Student: A lone arginine stands out in this site, among acidic residues, glycines and hydrophobic patches. The target is a Knr4/Smi1-like domain-containing protein from Pseudomonadota, and the binder is a 65-residue minibinder.

Target sequence: MEASAEALEALRMAAPRHLPADYYQLLAFSDGGECPCSAPPFNFCLDSADTASDAEQIAVLDRIAPSLFVFGSDGGEQLFAFDLRGSEPWPIVTFDGVDPDASIEIVASNFTEFLKWVD

Starting binder: LSELTREEFMAYVELLVRRVMLPFNQRMRRLEGRDPEGVRRSRRALARFFRRIRRMIEAYLRANA

Computed backbone of the complex, before any changes:
């Protein structure tokens, strides 16, 4: 299912920084769910625009990992986020939701490279 | 995590559980009847996740005793 223009606009308004165009393009093509190339164990699950823009989720996650904008997971407790602390292009980080402070790792220098990695 | 109020901590726990359970349930619908080893692996991973959640809660309670 494709994300509606309204859902994408709500996400743009909810995001604290300008997010990459190819992220929005991916959501417009497929609004969330597991990536078609996911193999066991689960590799990448894209959050829907509605999930990513949920105000309660944003507030809760900002308390845990300030300035990281979560856009997906591995289907488990491993989360993927834009690291918005520096400047564009935003790096992609992963962290373990059960142990967030000790587990943050950079996995790609930008969203385009991240998509190649999960593909 | 020890810095969170009880309300913030419980909201975070609920968020994590919800984020894991939705894809897990979708995956089970795809795999059941088709990939029994995938089902067993996924159930073991879920059990490990809940053990980790329990330990996180225990650590929070100890730190805020």
């Amino acid at each position: 299912m494709e994300a509606s223009a309204e859902a994408l606009e709500a996400l743009r308004m909810a995001a604290p920084r300008h997010l990459p165009a190819d992220y929005y393009q991916l959501l417009a093509f497929s609004d969330g769910g597991e990536c078609p190339c996911s193999a066991p164990p689960f590799n990448f699950c894209l959050d829907s625009a509605d999930t990513a823009s949920d105000a309660e989720q944003i507030a809760v996650l900002d308390r845990i990992a300030p300035s990281l904008f979560v856009f997906g997971s591995d289907g488990g407790e491993q989360l993927f986020a834009f690291d918005l602390r520096g400047s564009e292009p935003w790096p992609i980080v992963t962290f373990d939701g059960v142990d967030p402070d000790a587990s943050i790792e950079i996995v790609a220098s930008n969203f385009t490279e991240f998509l190649k990695w999960v593909d | 995590l020890s810095e969170l109020t009880r309300e913030e901590f419980m909201a975070y726990v609920e968020l994590l559980v919800r984020r894991v359970m939705l894809p897990f349930n979708q995956r089970m619908r795809r795999l059941e009847g088709r990939d029994p080893e995938g089902v067993r692996r996924s159930r073991r991973a879920l059990a490990r996740f809940f053990r980790r959640i329990r330990r996180m809660i225990e650590a929070y309670l100890r730190a805020n005793a």

Tutor: That is the target's Arg63, on a helix with Val60 and Ile64. The binder's first helix runs from there past Asp47 to the loops bearing Gly75 and Glu34, while its second helix meets Glu77, Asp96 and Val98. All structures and binding changes here are computed, not measured in a lab. Each round mutates the parent, the best binder so far.

Student: True or false: Arg27Thr, Arg30Lys and Ile53Leu would cost the binder some binding.

Tutor: False; predicted binding is retained, and the parent stays. On the first helix, Thr27 gives up arginine's salt bridge to the target's Glu34, hydrogen bond to the Gly75 backbone and packing against Phe42. Lys30 still pairs with Glu34, and position 53, on the second helix, only grazes Val98 either way. A new bridge from the binder's Arg48 to Glu77 may compensate.

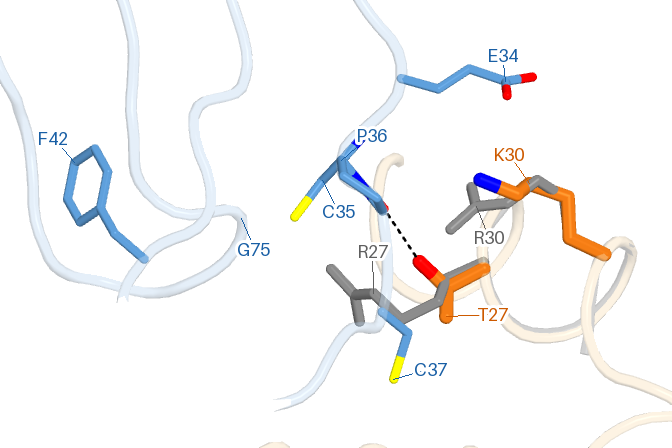
Arg27Thr and Arg30Lys near Glu34, Phe42 and Gly75, with old side chains gray, new ones orange and target residues blue. Dashes in these pictures mark polar contacts in a single prediction; a bond that most other predictions lack is treated as absent in the text.

Student: Explain how Arg19Glu, Val20Gly and Arg30Lys change binding.

Tutor: They erode predicted binding. Arg19, midway along the first helix, pairs with the target's Asp47 and hydrogen-bonds to Gln57. Glutamate finds Ser73 instead, but puts negative charge beside Asp47. Gly20 loses valine's packing on Gly76, and Lys30 now hardly reaches Glu34. Charge repulsion is a plausible cause, though it isn't isolated.

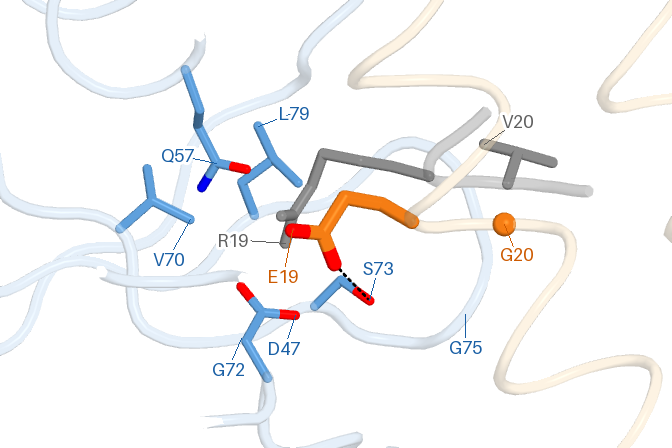
Arg19Glu and Val20Gly with the target's Asp47, Gln57, Ser73 and Gly75.

Student: Are Glu8Tyr, Leu15Lys and Arg19Lys expected to increase affinity?

Tutor: No; a large decrease is expected, and the binder can't be placed reliably. In the parent's first helix, Glu8 pairs with the target's Arg63, and Leu15 rests against Gln57, Val60 and Leu61. Tyrosine removes the charge from that pair, Lys15 brings charge to a largely hydrophobic patch, and Lys19 has less reach than arginine. Any of these could contribute.

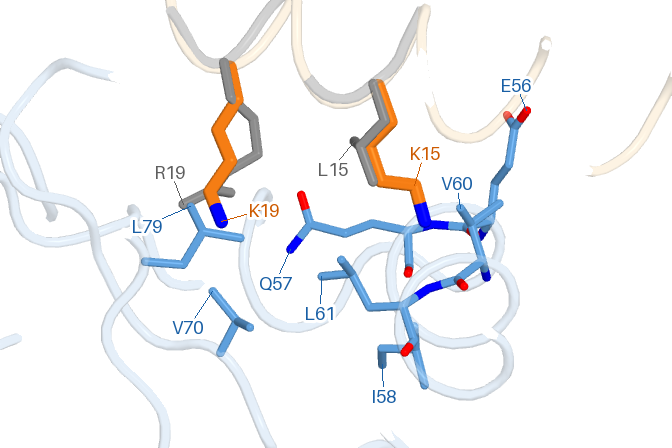
Arg19Lys and Leu15Lys overlaid on the parent's pose, near the target's Gln57, Val60, Leu61 and Leu79.

Student: Before I put Tyr12Asn, Arg19His and Arg52Tyr on the order sheet, do they hurt binding?

Tutor: Yes, predicted binding suffers badly, with no dependable complex. The parent's Tyr12, on the first helix, covers the target's Val60 and Ile64 and hydrogen-bonds to the Gly97 backbone. Arg52, on the second, bridges Glu77 and Asp96. Asparagine is probably too small to replace the ring, and neither His19 nor Tyr52 offers arginine's steady positive charge.

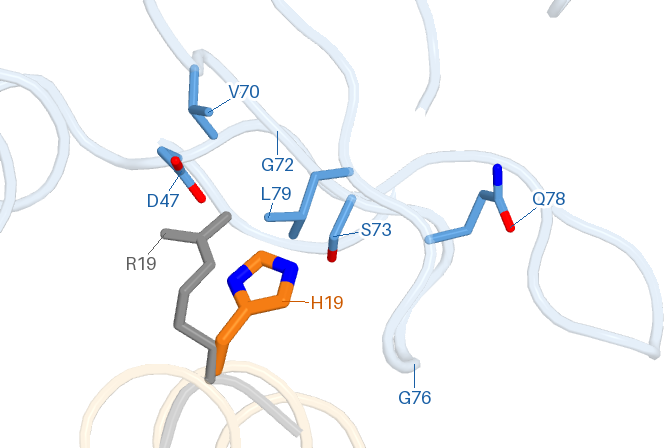
Arg19His overlaid on the parent's pose, near the target's Asp47, Ser73 and Leu79.

Student: True or false: Leu22Arg would cost some binding.

Tutor: False; it gains predicted binding and becomes the parent. Leu22, on the first helix, has no lasting contact with the target, whereas arginine reaches Thr51 and forms a hydrogen bond. That longer polar reach may explain the gain, and positive charge should also suit this acidic surface.

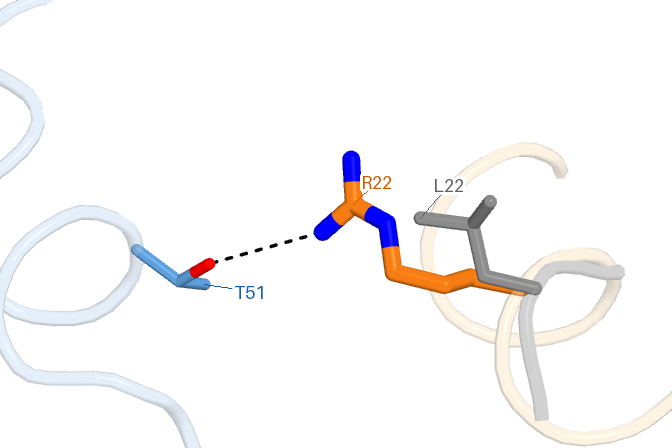
Leu22Arg beside the target's Thr51.

Student: What do Phe24Tyr, Gln26Arg and Glu58Thr do to binding?

Tutor: They leave predicted binding about as it is, so none is kept. Positions 24 and 58, on the first and second helices, make no regular target contact before or after. Gln26 leans on the target's Glu34, but arginine there finds no stable partner. A positive charge near an acid doesn't guarantee a salt bridge.

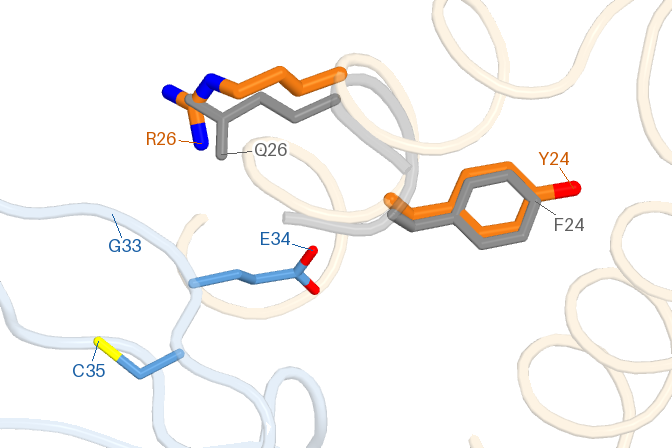
Gln26Arg and Phe24Tyr with the target's Gly33, Glu34 and Cys35.

Student: Is Glu8Asp expected to increase affinity?

Tutor: No; a decrease is expected. The salt bridge to the target's Arg63 survives, but the binder shifts. Its Leu1 leaves Pro100, Leu4 leaves Arg63, and Tyr12 trades Val60 for Val98. Aspartate is one carbon shorter, so keeping the bridge may pull the binder away from its other contacts.

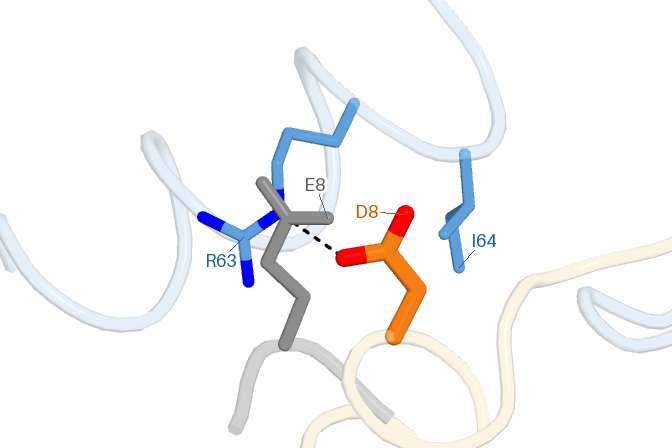
Glu8Asp with the target's Arg63 and Ile64.

Student: Before I order Tyr12Phe, Gln26Phe and Ile53Glu, do they hurt binding?

Tutor: Yes, heavily in the prediction, and no trustworthy arrangement emerges. Phe12 keeps the ring but lacks the hydroxyl that can bond to the target's Gly97 backbone. Phe26 puts a hydrophobic group where glutamine meets Glu34, and Glu53 puts charge near Val98 and might disturb packing between the binder's helices. Their effects can't be separated.

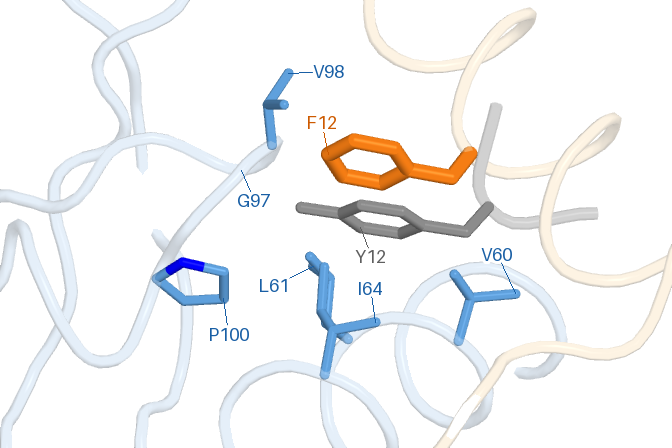
Tyr12Phe among the target's Val60, Ile64, Gly97 and Val98.

Student: True or false: Pro23Ala, Gln26Glu and Ala45Arg would cost some binding.

Tutor: False; predicted binding improves, and all three join Leu22Arg in the parent. On the second helix, Ala45 has no settled contact, while arginine forms a salt bridge with the target's Asp74 and a hydrogen bond to its backbone. Ala23 sits against Gly75 as proline does, and may make the first helix more regular. Glu26 lets go of Glu34. Arg45 is the most visible explanation, but the credit belongs to the set.

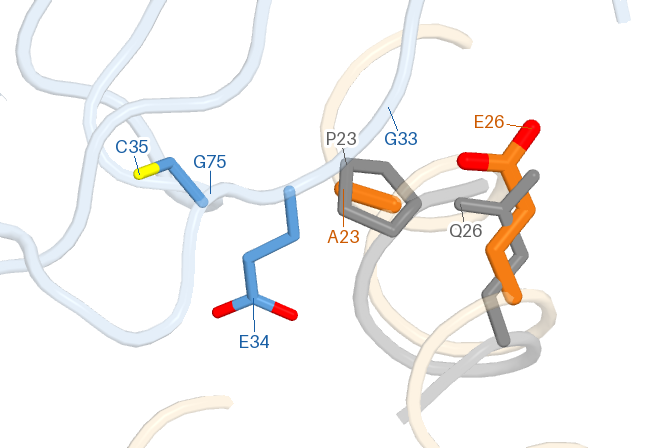
Pro23Ala and Gln26Glu near the target's Glu34 and Gly75.

Student: Explain how Leu1Met, Leu16Arg and Arg19Phe change binding.

Tutor: They erode predicted binding severely, leaving the binder's placement uncertain. In the parent, Leu1 at the N-terminus touches the target's Pro100, and Leu16 on the first helix lies against Gly97. Methionine is a mild substitution, but Arg16 puts a long charged chain at a packing position, and Phe19 can't pair with Asp47. Those two seem the likelier causes.

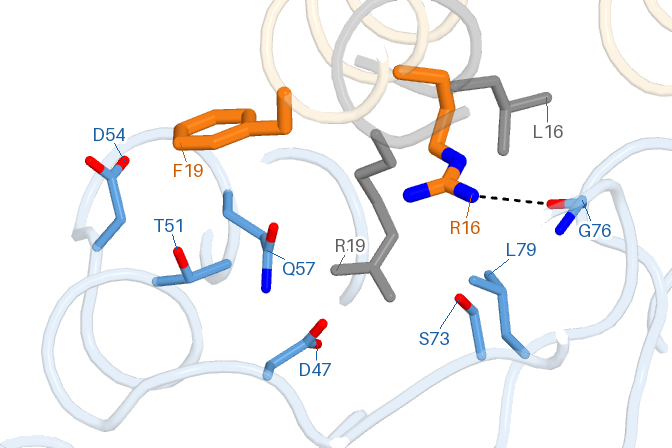
Arg19Phe and Leu16Arg with the target's Asp47, Gln57, Gly76 and Leu79.

Student: Are Glu3Asp, Tyr60Trp and Leu61Glu expected to increase affinity?

Tutor: No; little change is expected, and the parent stands. Glu3, in the N-terminal loop, lies near the like charge of the target's Asp101. Aspartate instead makes a salt bridge and a backbone hydrogen bond with Arg63. The binder's positions 60 and 61, on the second helix, stay off the interface. The contacts look more favorable, yet bring no net predicted gain.

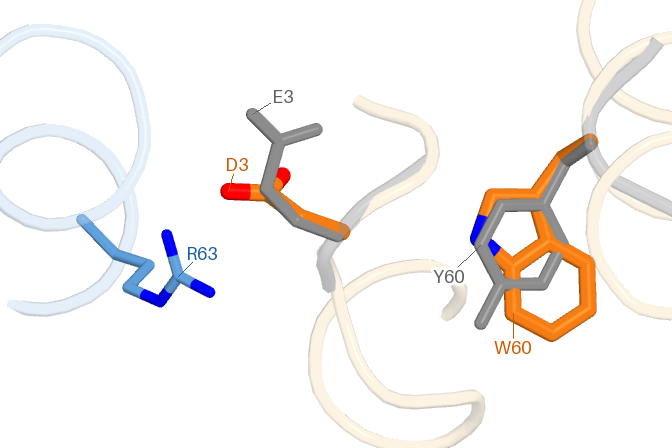
Glu3Asp and Tyr60Trp, with the target's Arg63.

Student: Before I order Tyr60Trp alone, does it hurt binding?

Tutor: No, it is predicted to be essentially neutral, and isn't kept. Neither ring holds a contact with the target, so the extra aromatic surface presumably has nothing to cover.

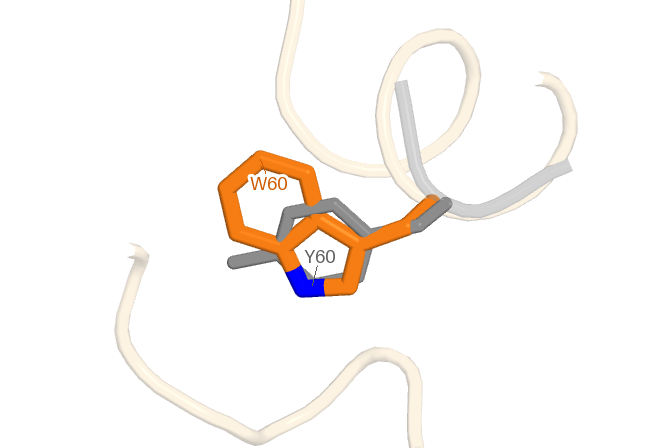
Tyr60Trp, with no target residue near enough to draw.

Student: True or false: Glu3Pro, Arg27Met and Arg30Ala would cost some binding.

Tutor: True; much predicted binding is lost, and no convincing complex forms. The parent's Arg27 and Arg30 both pair with the target's Glu34, which neither replacement can do. The first round tolerates losing Arg27 while position 30 stays positive, so removing both charges may be the trouble. Pro3 could also distort the N-terminal loop.

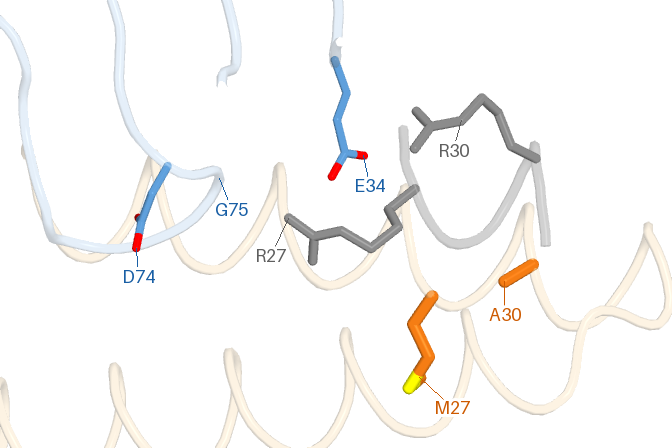
Arg27Met and Arg30Ala overlaid on the parent's pose, near the target's Glu34, Asp74 and Gly75.

Student: How does Leu4Gly change binding?

Tutor: It sharply weakens predicted binding. Leu4, in the N-terminal loop, nestles against the target's Arg63 and Ile64, and glycine holds neither. The binder shifts, with its Leu1 leaving Pro100 and its Tyr12 leaving Val60. This single mutation suggests that leucine anchors that end, although glycine's flexibility may add to the loss.

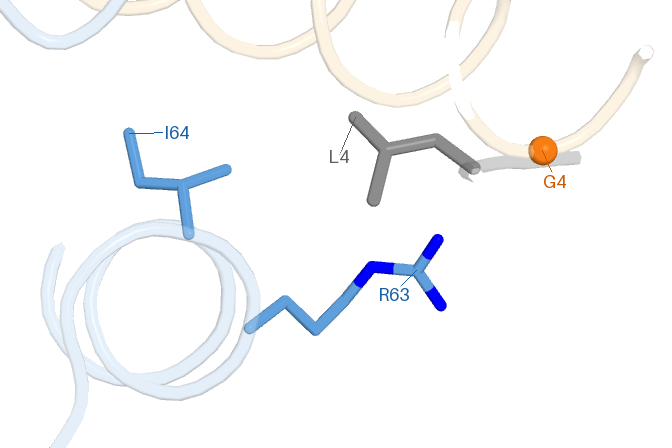
Leu4Gly beside the target's Arg63 and Ile64.

Student: Is Leu15Phe expected to increase affinity?

Tutor: No; a decrease is expected. Phenylalanine keeps the contacts with the target's Gln57 and Leu61, but exchanges Val60 for Leu79. Both side chains are hydrophobic, so shape probably matters: branched leucine seems to fit this patch better than a flat ring.

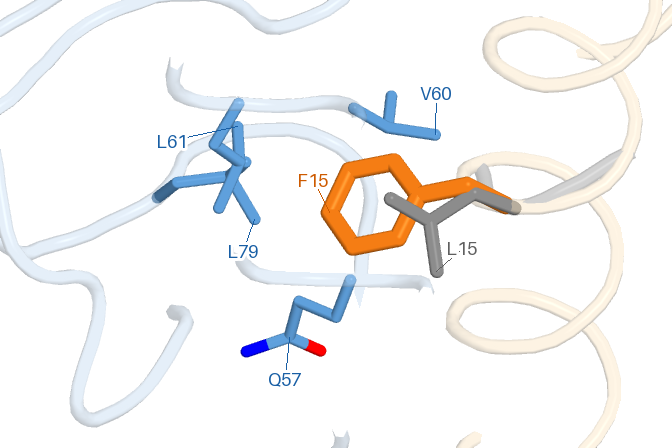
Leu15Phe among the target's Gln57, Val60, Leu61 and Leu79.

Student: Before I order Glu8Ser, Val20Tyr and Arg22Glu, do they hurt binding?

Tutor: Yes, predicted binding suffers. Ser8 reduces the salt bridge with the target's Arg63 to a hydrogen bond. Tyr20 lies on Gly76 and Glu77 as valine does. Arg22 only brushes Thr51 in this parent, and glutamate loses even that. The binder's Arg30 and Arg45 also lose their bridges to Glu34 and Asp74, so the cost may be spread across the interface.

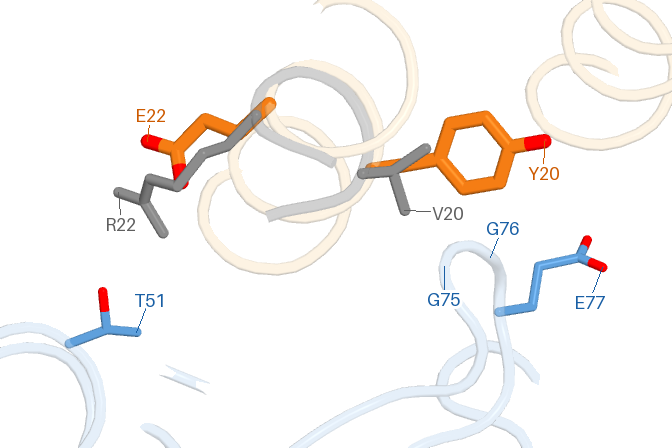
Val20Tyr and Arg22Glu with the target's Thr51, Gly76 and Glu77.

Student: Which design comes out best overall?

Tutor: The one carrying Leu22Arg, Pro23Ala, Gln26Glu and Ala45Arg. It is predicted to bind far better than the starting binder, and its interface is modelled with confidence.

Final binder: LSELTREEFMAYVELLVRRVMRAFNERMRRLEGRDPEGVRRSRRRLARFFRRIRRMIEAYLRANA

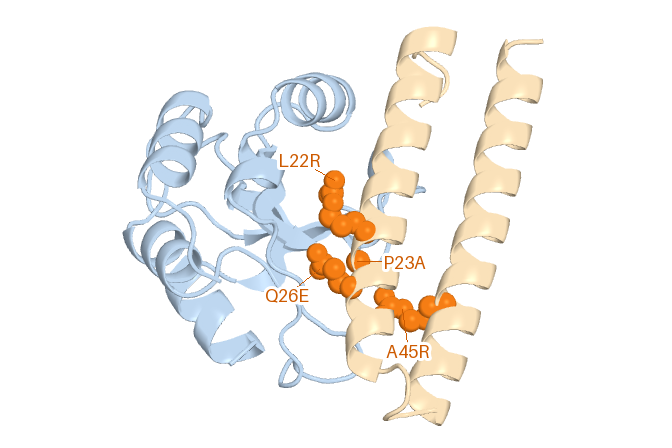
The final complex, with the target pale blue, the binder pale orange and the side chains that differ from the start as orange spheres.

Student: So what does this target want from a binder?

Tutor: The predictions favor close-fitting side chains along the target's Arg63 helix: leucine at binder positions 4 and 15, and glutamate rather than aspartate at 8. They also favor keeping Tyr12 and Leu16 against Gly97, though those positions change only alongside others.

Elsewhere they favor positive charge facing the target's acids: Arg19 at Asp47, Arg45 at Asp74, Arg48 and Arg52 around Glu77 and Asp96, and at least one basic residue at 27 or 30 for Glu34. Every variant replacing Arg19 fares worse, though none isolates it. Arginine at 22 helps by itself, despite its light final contact with Thr51, and alanine serves at 23 against Gly75.

They argue against stripping the side chain from position 4, shortening 8, putting a phenyl ring at 15, or combining mutations that add charge to hydrophobic contacts and remove it from salt bridges. Extra bulk away from the interface, as at binder position 60, brings no predicted benefit.